Engineer: The surface our antibody Fv covers is a largely helical face of a type II RelE/ParE family toxin from Alteromonas.

The target: MRFILSIRPEAEEDIKDAYSYYQQCQTGLGNDFIASVESALINITENPEIYQKVYRDFRRVLIGHFPFGVFYKMFGNKVLVFAVMHTSRAPRTWQKRS

The starting binder: VH: EVQLVQSGAEVKKPGSSVKVSCKASGYISLPGILSWVRQAPGQGLEWMGEIISIISKTYYAQKFQGRVTITADESTSTAYMELSSLRSEDTAVYYCARLHGPDDERFNYWGQGTLVTVSS VL: NFMLTQPHSVSESPGKTVTISCTRSSGSIIGRHLQWYQQRPGSAPTTVIYRGTNRPSGVPDRFSGSIDSSSNSASLTISGLKTEDEADYYCQSRASNTNSTVFGGGTKLTVL

This is the structural model for those sequences.
Amino acid sequence: MRFILSIRPEAEEDIKDAYSYYQQCQTGLGNDFIASVESALINITENPEIYQKVYRDFRRVLIGHFPFGVFYKMFGNKVLVFAVMHTSRAPRTWQKRS
Amino acid sequence: EVQLVQSGAEVKKPGSSVKVSCKASGYISLPGILSWVRQAPGQGLEWMGEIISIISKTYYAQKFQGRVTITADESTSTAYMELSSLRSEDTAVYYCARLHGPDDERFNYWGQGTLVTVSS
Amino acid sequence: NFMLTQPHSVSESPGKTVTISCTRSSGSIIGRHLQWYQQRPGSAPTTVIYRGTNRPSGVPDRFSGSIDSSSNSASLTISGLKTEDEADYYCQSRASNTNSTVFGGGTKLTVL
Repeated sequence: MRFILSIRPEAEEDIKDAYSYYQQCQTGLGNDFIASVESALINITENPEIYQKVYRDFRRVLIGHFPFGVFYKMFGNKVLVFAVMHTSRAPRTWQKRS
Repeated sequence: EVQLVQSGAEVKKPGSSVKVSCKASGYISLPGILSWVRQAPGQGLEWMGEIISIISKTYYAQKFQGRVTITADESTSTAYMELSSLRSEDTAVYYCARLHGPDDERFNYWGQGTLVTVSS
Repeated sequence: NFMLTQPHSVSESPGKTVTISCTRSSGSIIGRHLQWYQQRPGSAPTTVIYRGTNRPSGVPDRFSGSIDSSSNSASLTISGLKTEDEADYYCQSRASNTNSTVFGGGTKLTVL
């Protein structure tokens, strides 16, 4: 692992909310969501530069199997995750968290 | 490759508490879904609880509810299990173990175990 | 919740075959949620079967797993027994509705 990853409290809450939603849909589905989030975070920490900027210095990676994106910024060798949101959410909902 | 390294053996008196650490290192710094499992001498494996580290969500076995606290510190990639109001029957080896992932519920990585001895 | 019941001990001679059962007390046994672990004295458990029938890399093909839905049980079969197979064996499954984990009581395998 080459980059140090931090998750902001707002992004942690995004993950909690999605986890709770999927667990209510089907027991165990929230755990699948967590595993897919972890896979996306690993991909970011391995190669944070390869994912397209979607607004200013903000980048997004899509979570496999779920309609969510992970939004992050880079600061040298650090990666800051500031949102995890459904792909249908209006862009300004995560843009305001900069 | 994930490695789980636990804190060393402890000797405790009845009524006290113990806090065992489990540090994840190697390929992934996030401990994922991490369980604590204990094994008393000559006995089987007993699941105590788990933490989903990235959201600090915990689940506890009913037997340990109220006595066990599981936490994680993502900045150090370390999880902790604290067991309070210790009794002699709490003498056991305590393991941390990482759940593999979706559609695969095996514990694919285990710590080396921490012996906790509760005696007067 | 449910329990996983295993025989307390089994024994067999080198070169022979042994089968260790794991019976689920309530709800249907589902292979993709069932694992088998081997544990030698003084060591952490290691996986020998996952998702009912799969072997991790490095586990000999003489280890096999099966599911019998009619008896609501899983089986670990070890053929061509070696003295190094002497260990405790545990089945494990997850209660997805409570995010809890259930281990079987364990089976001591003696190779005589």

Analyst: That face mixes hydrophobic side chains with polar and acidic ones. Every structure and binding effect here is computed, not measured. H: and L: mark the binder's heavy and light chains, target residues have no prefix, and numbering is sequential along each chain. Each mutant is built on and compared with the incumbent, the best design so far.

Engineer: H:Y27 rests against I42 and E46, while L:T98 has no steady partner. Tell me if H:Y27F with L:T98R compromises binding.

Analyst: Yes, predicted binding is badly compromised. No reliable placement emerges, so contacts can't explain the loss, and neither swap can be singled out.

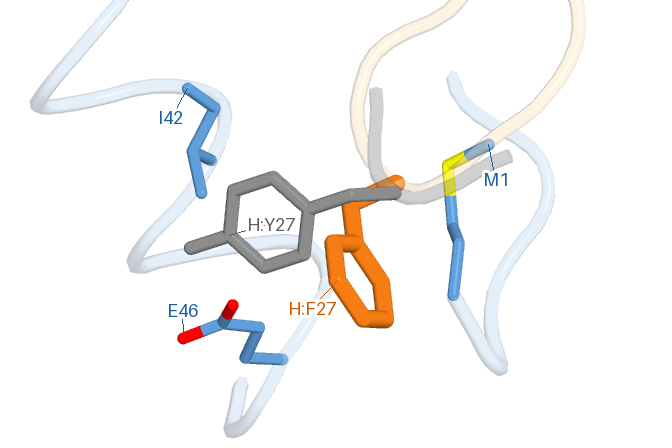
H:Y27F overlaid on the earlier pose near M1, I42 and E46, with the old side chain gray, the new orange and target residues blue. In every panel, a dashed line is a polar contact in that particular model; only those that persist from model to model count as bonds in the text.

Engineer: L:N97 grazes T27. After L:N97Y, does the binder bind more or less avidly?

Analyst: Far less avidly, the prediction suggests. The pose is uncertain, so a poor fit for the bulky ring is only a guess.

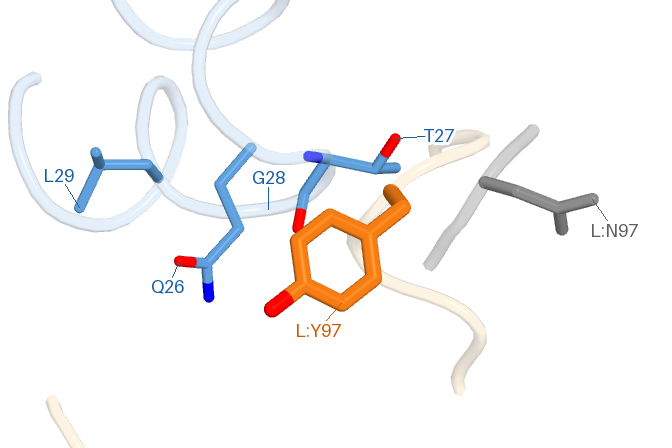
L:N97Y overlaid on the earlier pose near Q26, T27, G28 and L29.

Engineer: H:I33 meets N31, and H:P102 lies against D32 and A35. True or false: H:I33Y with H:P102T makes a weaker binder.

Analyst: True, it is predicted to be weaker. Its placement is too doubtful to show why, or which swap matters.

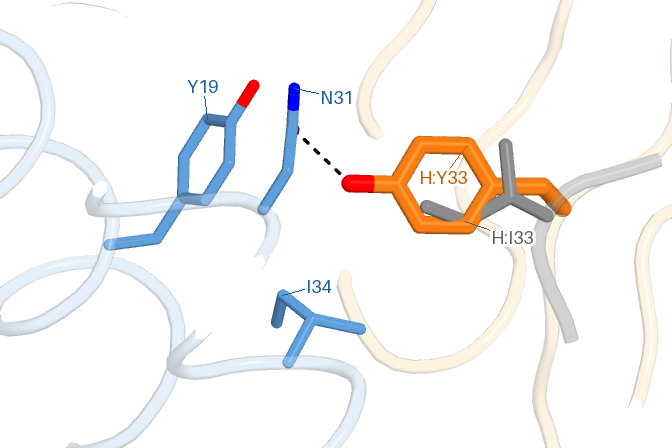
H:I33Y with Y19, N31 and I34.

Engineer: H:K57 leans on Y19, and H:P102 on D32 and A35. In the model, does H:K57I with H:P102Y tighten or loosen the complex?

Analyst: It tightens the modelled complex greatly and becomes the incumbent. H:I57 keeps Y19, while H:Y102, in the third heavy-chain loop, reaches D32, H65 and F66. The ring plausibly suits those aromatic neighbours, though this mutant can't divide the credit.

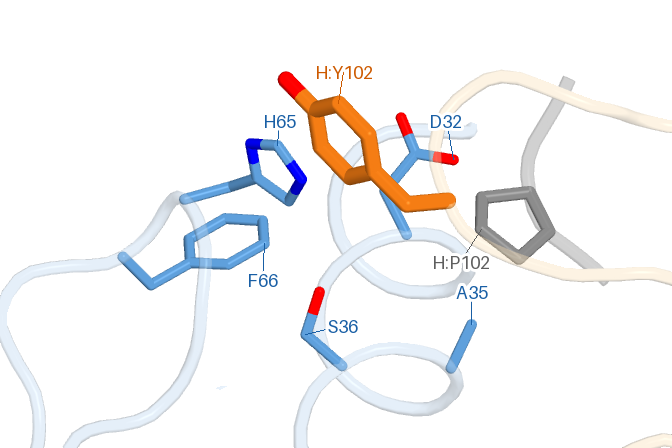
H:P102Y with D32, A35, H65 and F66.

Engineer: H:Y102P alone replaces the ring touching D32, H65 and F66. Is that mutant going to bind worse?

Analyst: Yes, worse, by prediction. Proline contacts only A35. Since H:I57 stays, the tyrosine itself contributes, probably through its longer reach.

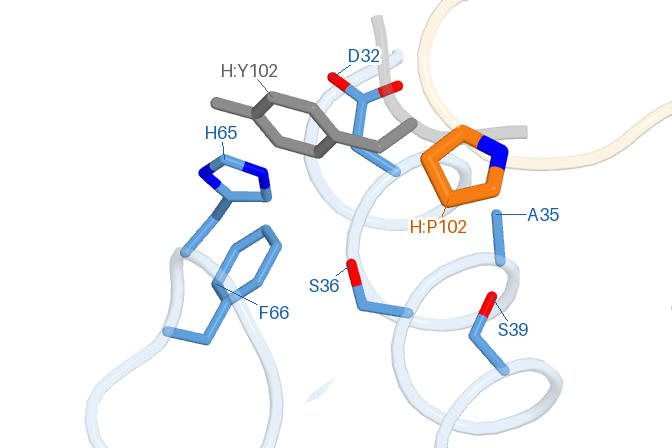
H:Y102P with D32, A35, H65 and F66.

Engineer: Next door, H:G101 just brushes D32 and A35. Tell me if H:G101Q compromises binding.

Analyst: Yes, severely, in the model. Glutamine meets I42, while H:I33 loses N31 and H:I54 loses I34. Adding a side chain here may shift how the binder sits.

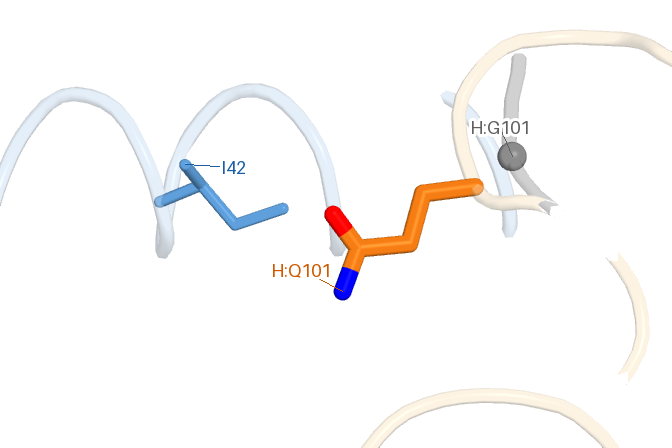
H:G101Q near I42, with the old binder overlaid on the new pose.

Engineer: H:I55 nestles against I15, K16 and Y19, and H:Y102 against D32, H65 and F66. After H:I55Y with H:Y102N, is binding more or less avid?

Analyst: Much less avid, as computed, with no trustworthy pose. Crowding at H:55 or losing the ring at H:102 could each contribute.

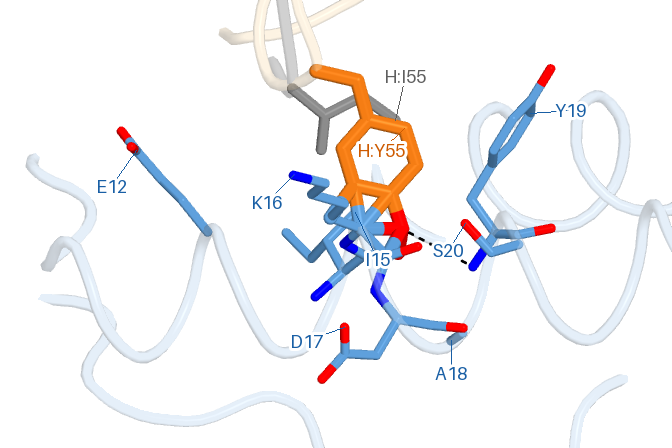
H:I55Y with E12, I15, K16 and Y19.

Engineer: H:P31, in the first heavy-chain loop, skims E38. True or false: H:P31V makes a weaker binder.

Analyst: False, it is predicted to be stronger and becomes the incumbent. Valine has no lasting target contact, so contacts don't explain the gain. Removing proline might let the loop settle differently.

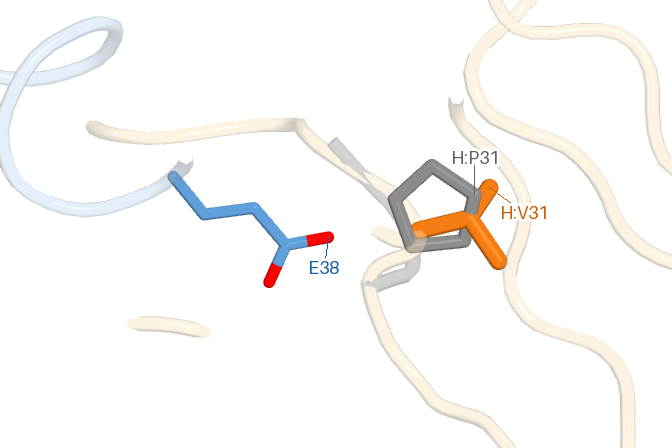
H:P31V with E38.

Engineer: H:G101 brushes D32 and A35. H:D103 makes a backbone hydrogen bond with D32, but their negative charges sit close. Does H:G101Q with H:D103N tighten or loosen the modelled complex?

Analyst: The modelled complex loosens greatly. H:Q101 meets E38 and I42, and H:N103 touches and hydrogen-bonds to D32. H:Y27 gains R2 and L:N97 settles against T27, but H:Y102 loses D32, H65 and F66. Given its effect alone, glutamine is the likelier cause.

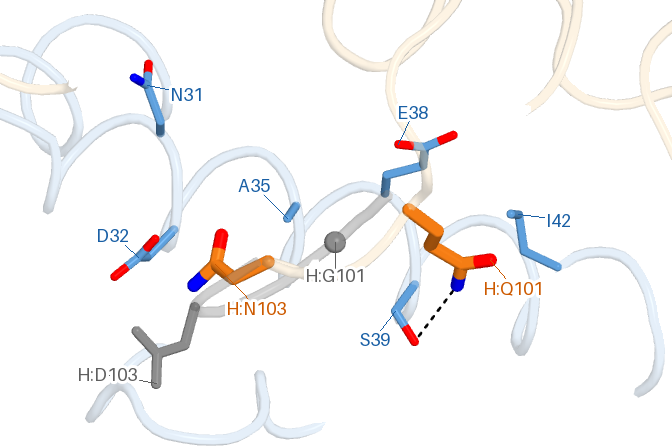
H:G101Q and H:D103N with D32, A35, E38 and I42.

Engineer: Take H:Y102N by itself, at the ring contacting D32, H65 and F66. Is it going to bind worse?

Analyst: Yes, far worse, by prediction. Asparagine hydrogen-bonds to S39, and H:D103 loses its backbone bond with D32. H:I28 gains T45, while H:E74 approaches the like-charged E12. Apparently a small polar group can't replace the ring's packing.

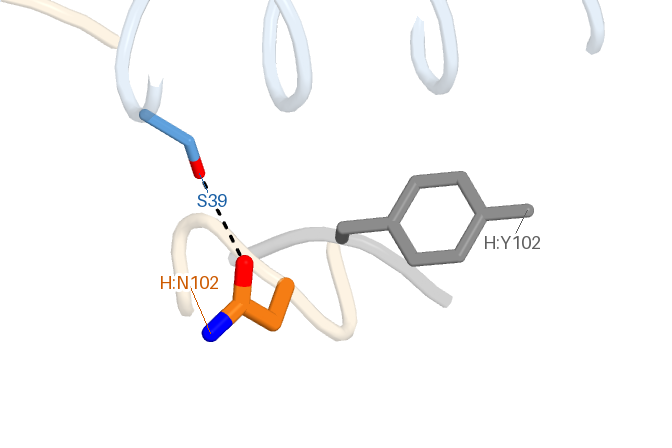
H:Y102N near S39, with the old binder overlaid on the new pose.

Engineer: H:L30 lies against E38 and I42, H:D103 bonds with the like-charged D32, and L:S96 currently has no steady partner. Tell me if combining H:L30I, H:D103N and L:S96D compromises binding.

Analyst: It doesn't; predicted binding strengthens, making this the incumbent. H:I30 adds L41 to the old contacts, and H:N103 keeps the backbone bond without the charge. L:D96 makes a backbone hydrogen bond with T27, which L:R32 now also contacts. Better packing, less repulsion and the new bond could all help, but none is isolated.

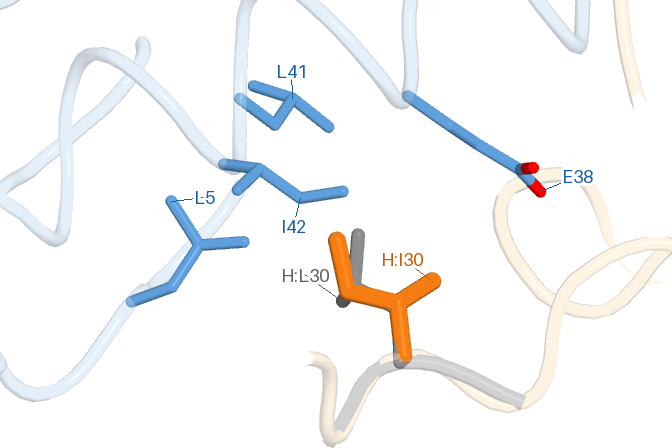
H:L30I with target residues L5, E38, L41 and I42.

Engineer: H:G101 still grazes D32 and A35. After H:G101Q on this incumbent, is binding more or less avid?

Analyst: Far less avid, the model suggests. Glutamine only skims A35, S39 and I42, and H:Y102 loses D32, H65 and F66. Glycine's size or flexibility probably lets the neighbouring ring sit in place.

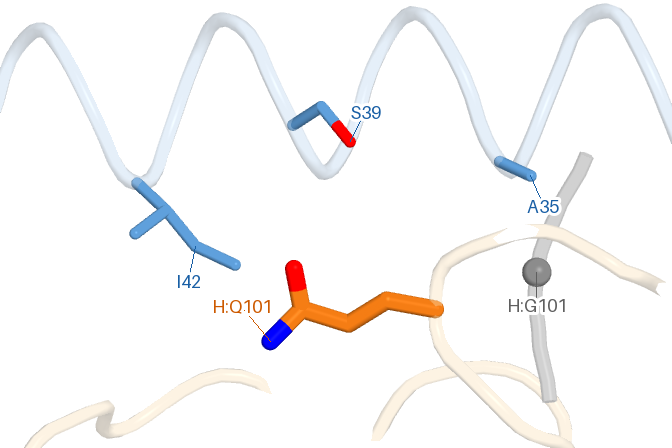
H:G101Q with A35, S39 and I42.

Engineer: L:N97 lightly touches T27. True or false: L:N97T makes a weaker binder.

Analyst: False; predicted binding hardly shifts, and the incumbent stays. Threonine grazes T27 too. This position seems to accept a small polar residue more readily than tyrosine.

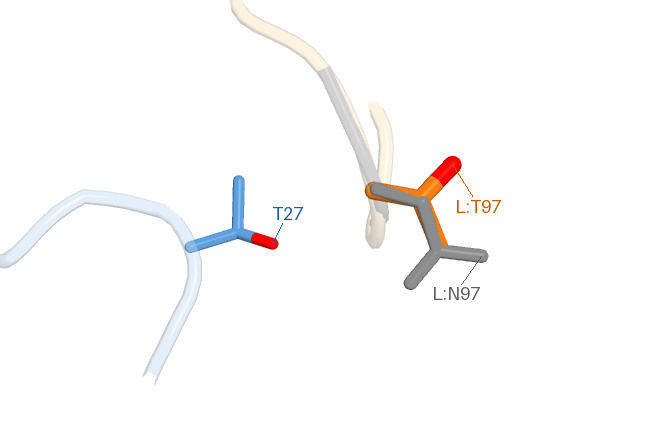
L:N97T with T27.

Engineer: L:R32, in the first light-chain loop, rests on T27. In the model, does L:R32K tighten or loosen the complex?

Analyst: It loosens the modelled complex. Lysine leaves T27 and merely brushes Q26. Both side chains are positive, so arginine's reach or flat end may be what matters.

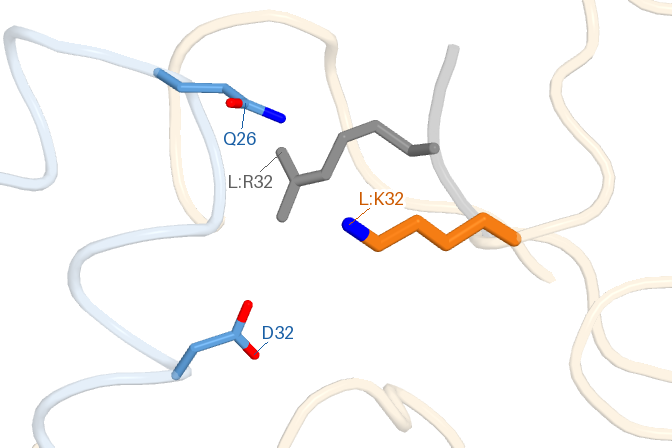
L:R32K near Q26 and D32, with the old binder overlaid on the new pose.

Engineer: H:S29 hydrogen-bonds to R2, H:G101 skims D32 and A35, and L:R32 contacts T27. Is a mutant with H:S29F, H:G101Q and L:R32K going to bind worse?

Analyst: Yes, far worse, as computed. None of the new residues holds a steady contact. H:I30 trades E38 for I7, H:V31 gains E38, H:I33 loses N31 and I34, and H:E74 nears the like-charged E12. The glutamine and lysine swaps are each unfavourable alone, so phenylalanine's share is unknown.

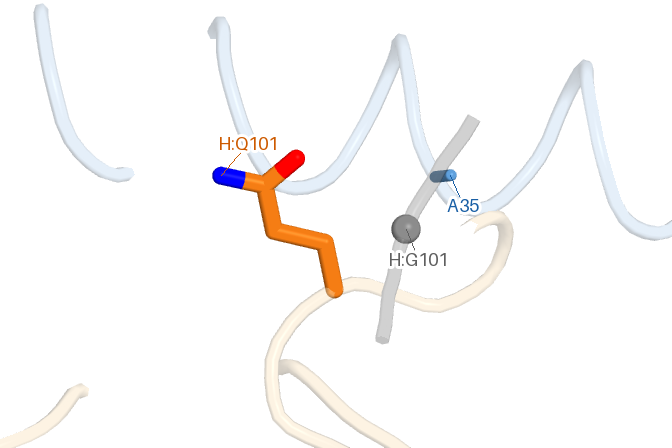
H:G101Q with A35.

Engineer: Which design is best overall?

Analyst: The incumbent carrying H:L30I, H:P31V, H:K57I, H:P102Y, H:D103N and L:S96D. It is predicted to bind far better than the start, with a confidently modelled interface.

Its sequence: VH: EVQLVQSGAEVKKPGSSVKVSCKASGYISIVGILSWVRQAPGQGLEWMGEIISIISITYYAQKFQGRVTITADESTSTAYMELSSLRSEDTAVYYCARLHGYNDERFNYWGQGTLVTVSS VL: NFMLTQPHSVSESPGKTVTISCTRSSGSIIGRHLQWYQQRPGSAPTTVIYRGTNRPSGVPDRFSGSIDSSSNSASLTISGLKTEDEADYYCQSRADNTNSTVFGGGTKLTVL

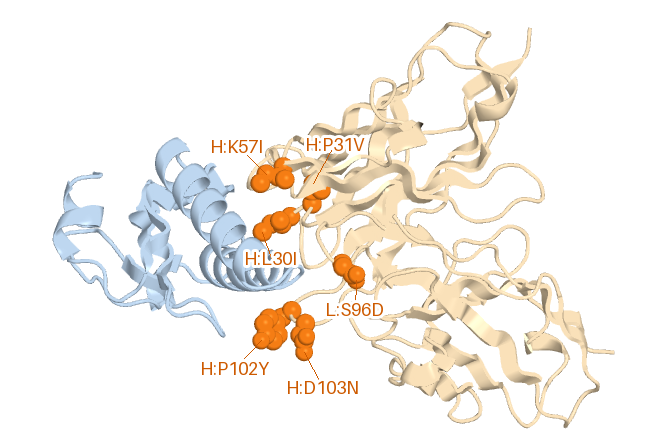
The whole final complex, with the target pale blue, the binder pale orange and side chains that differ from the start as orange spheres.

Engineer: What does this target want from a binder?

Analyst: The predictions favour branched hydrophobic side chains on its helices. H:I52, H:I54, H:I55 and H:I57 cover the patch around I15, Y19 and I34, while H:I28 and H:I30 meet I42. They also favour tyrosine at H:102, reaching H65 and F66, with glycine beside it, arginine at L:32, and valine over proline at H:31.

Polar links complete the modelled interface: H:R98 forms a salt bridge with E38, and hydrogen bonds join H:S29 to R2, H:Y59 to Y19, L:D96 to T27, and L:N99 to Q23 and N31. A neutral H:103 beside D32 looks sensible, though its support comes only from a combined mutant.

The predictions argue against glutamine at H:101, proline or asparagine at H:102, tyrosine at L:97 and lysine at L:32.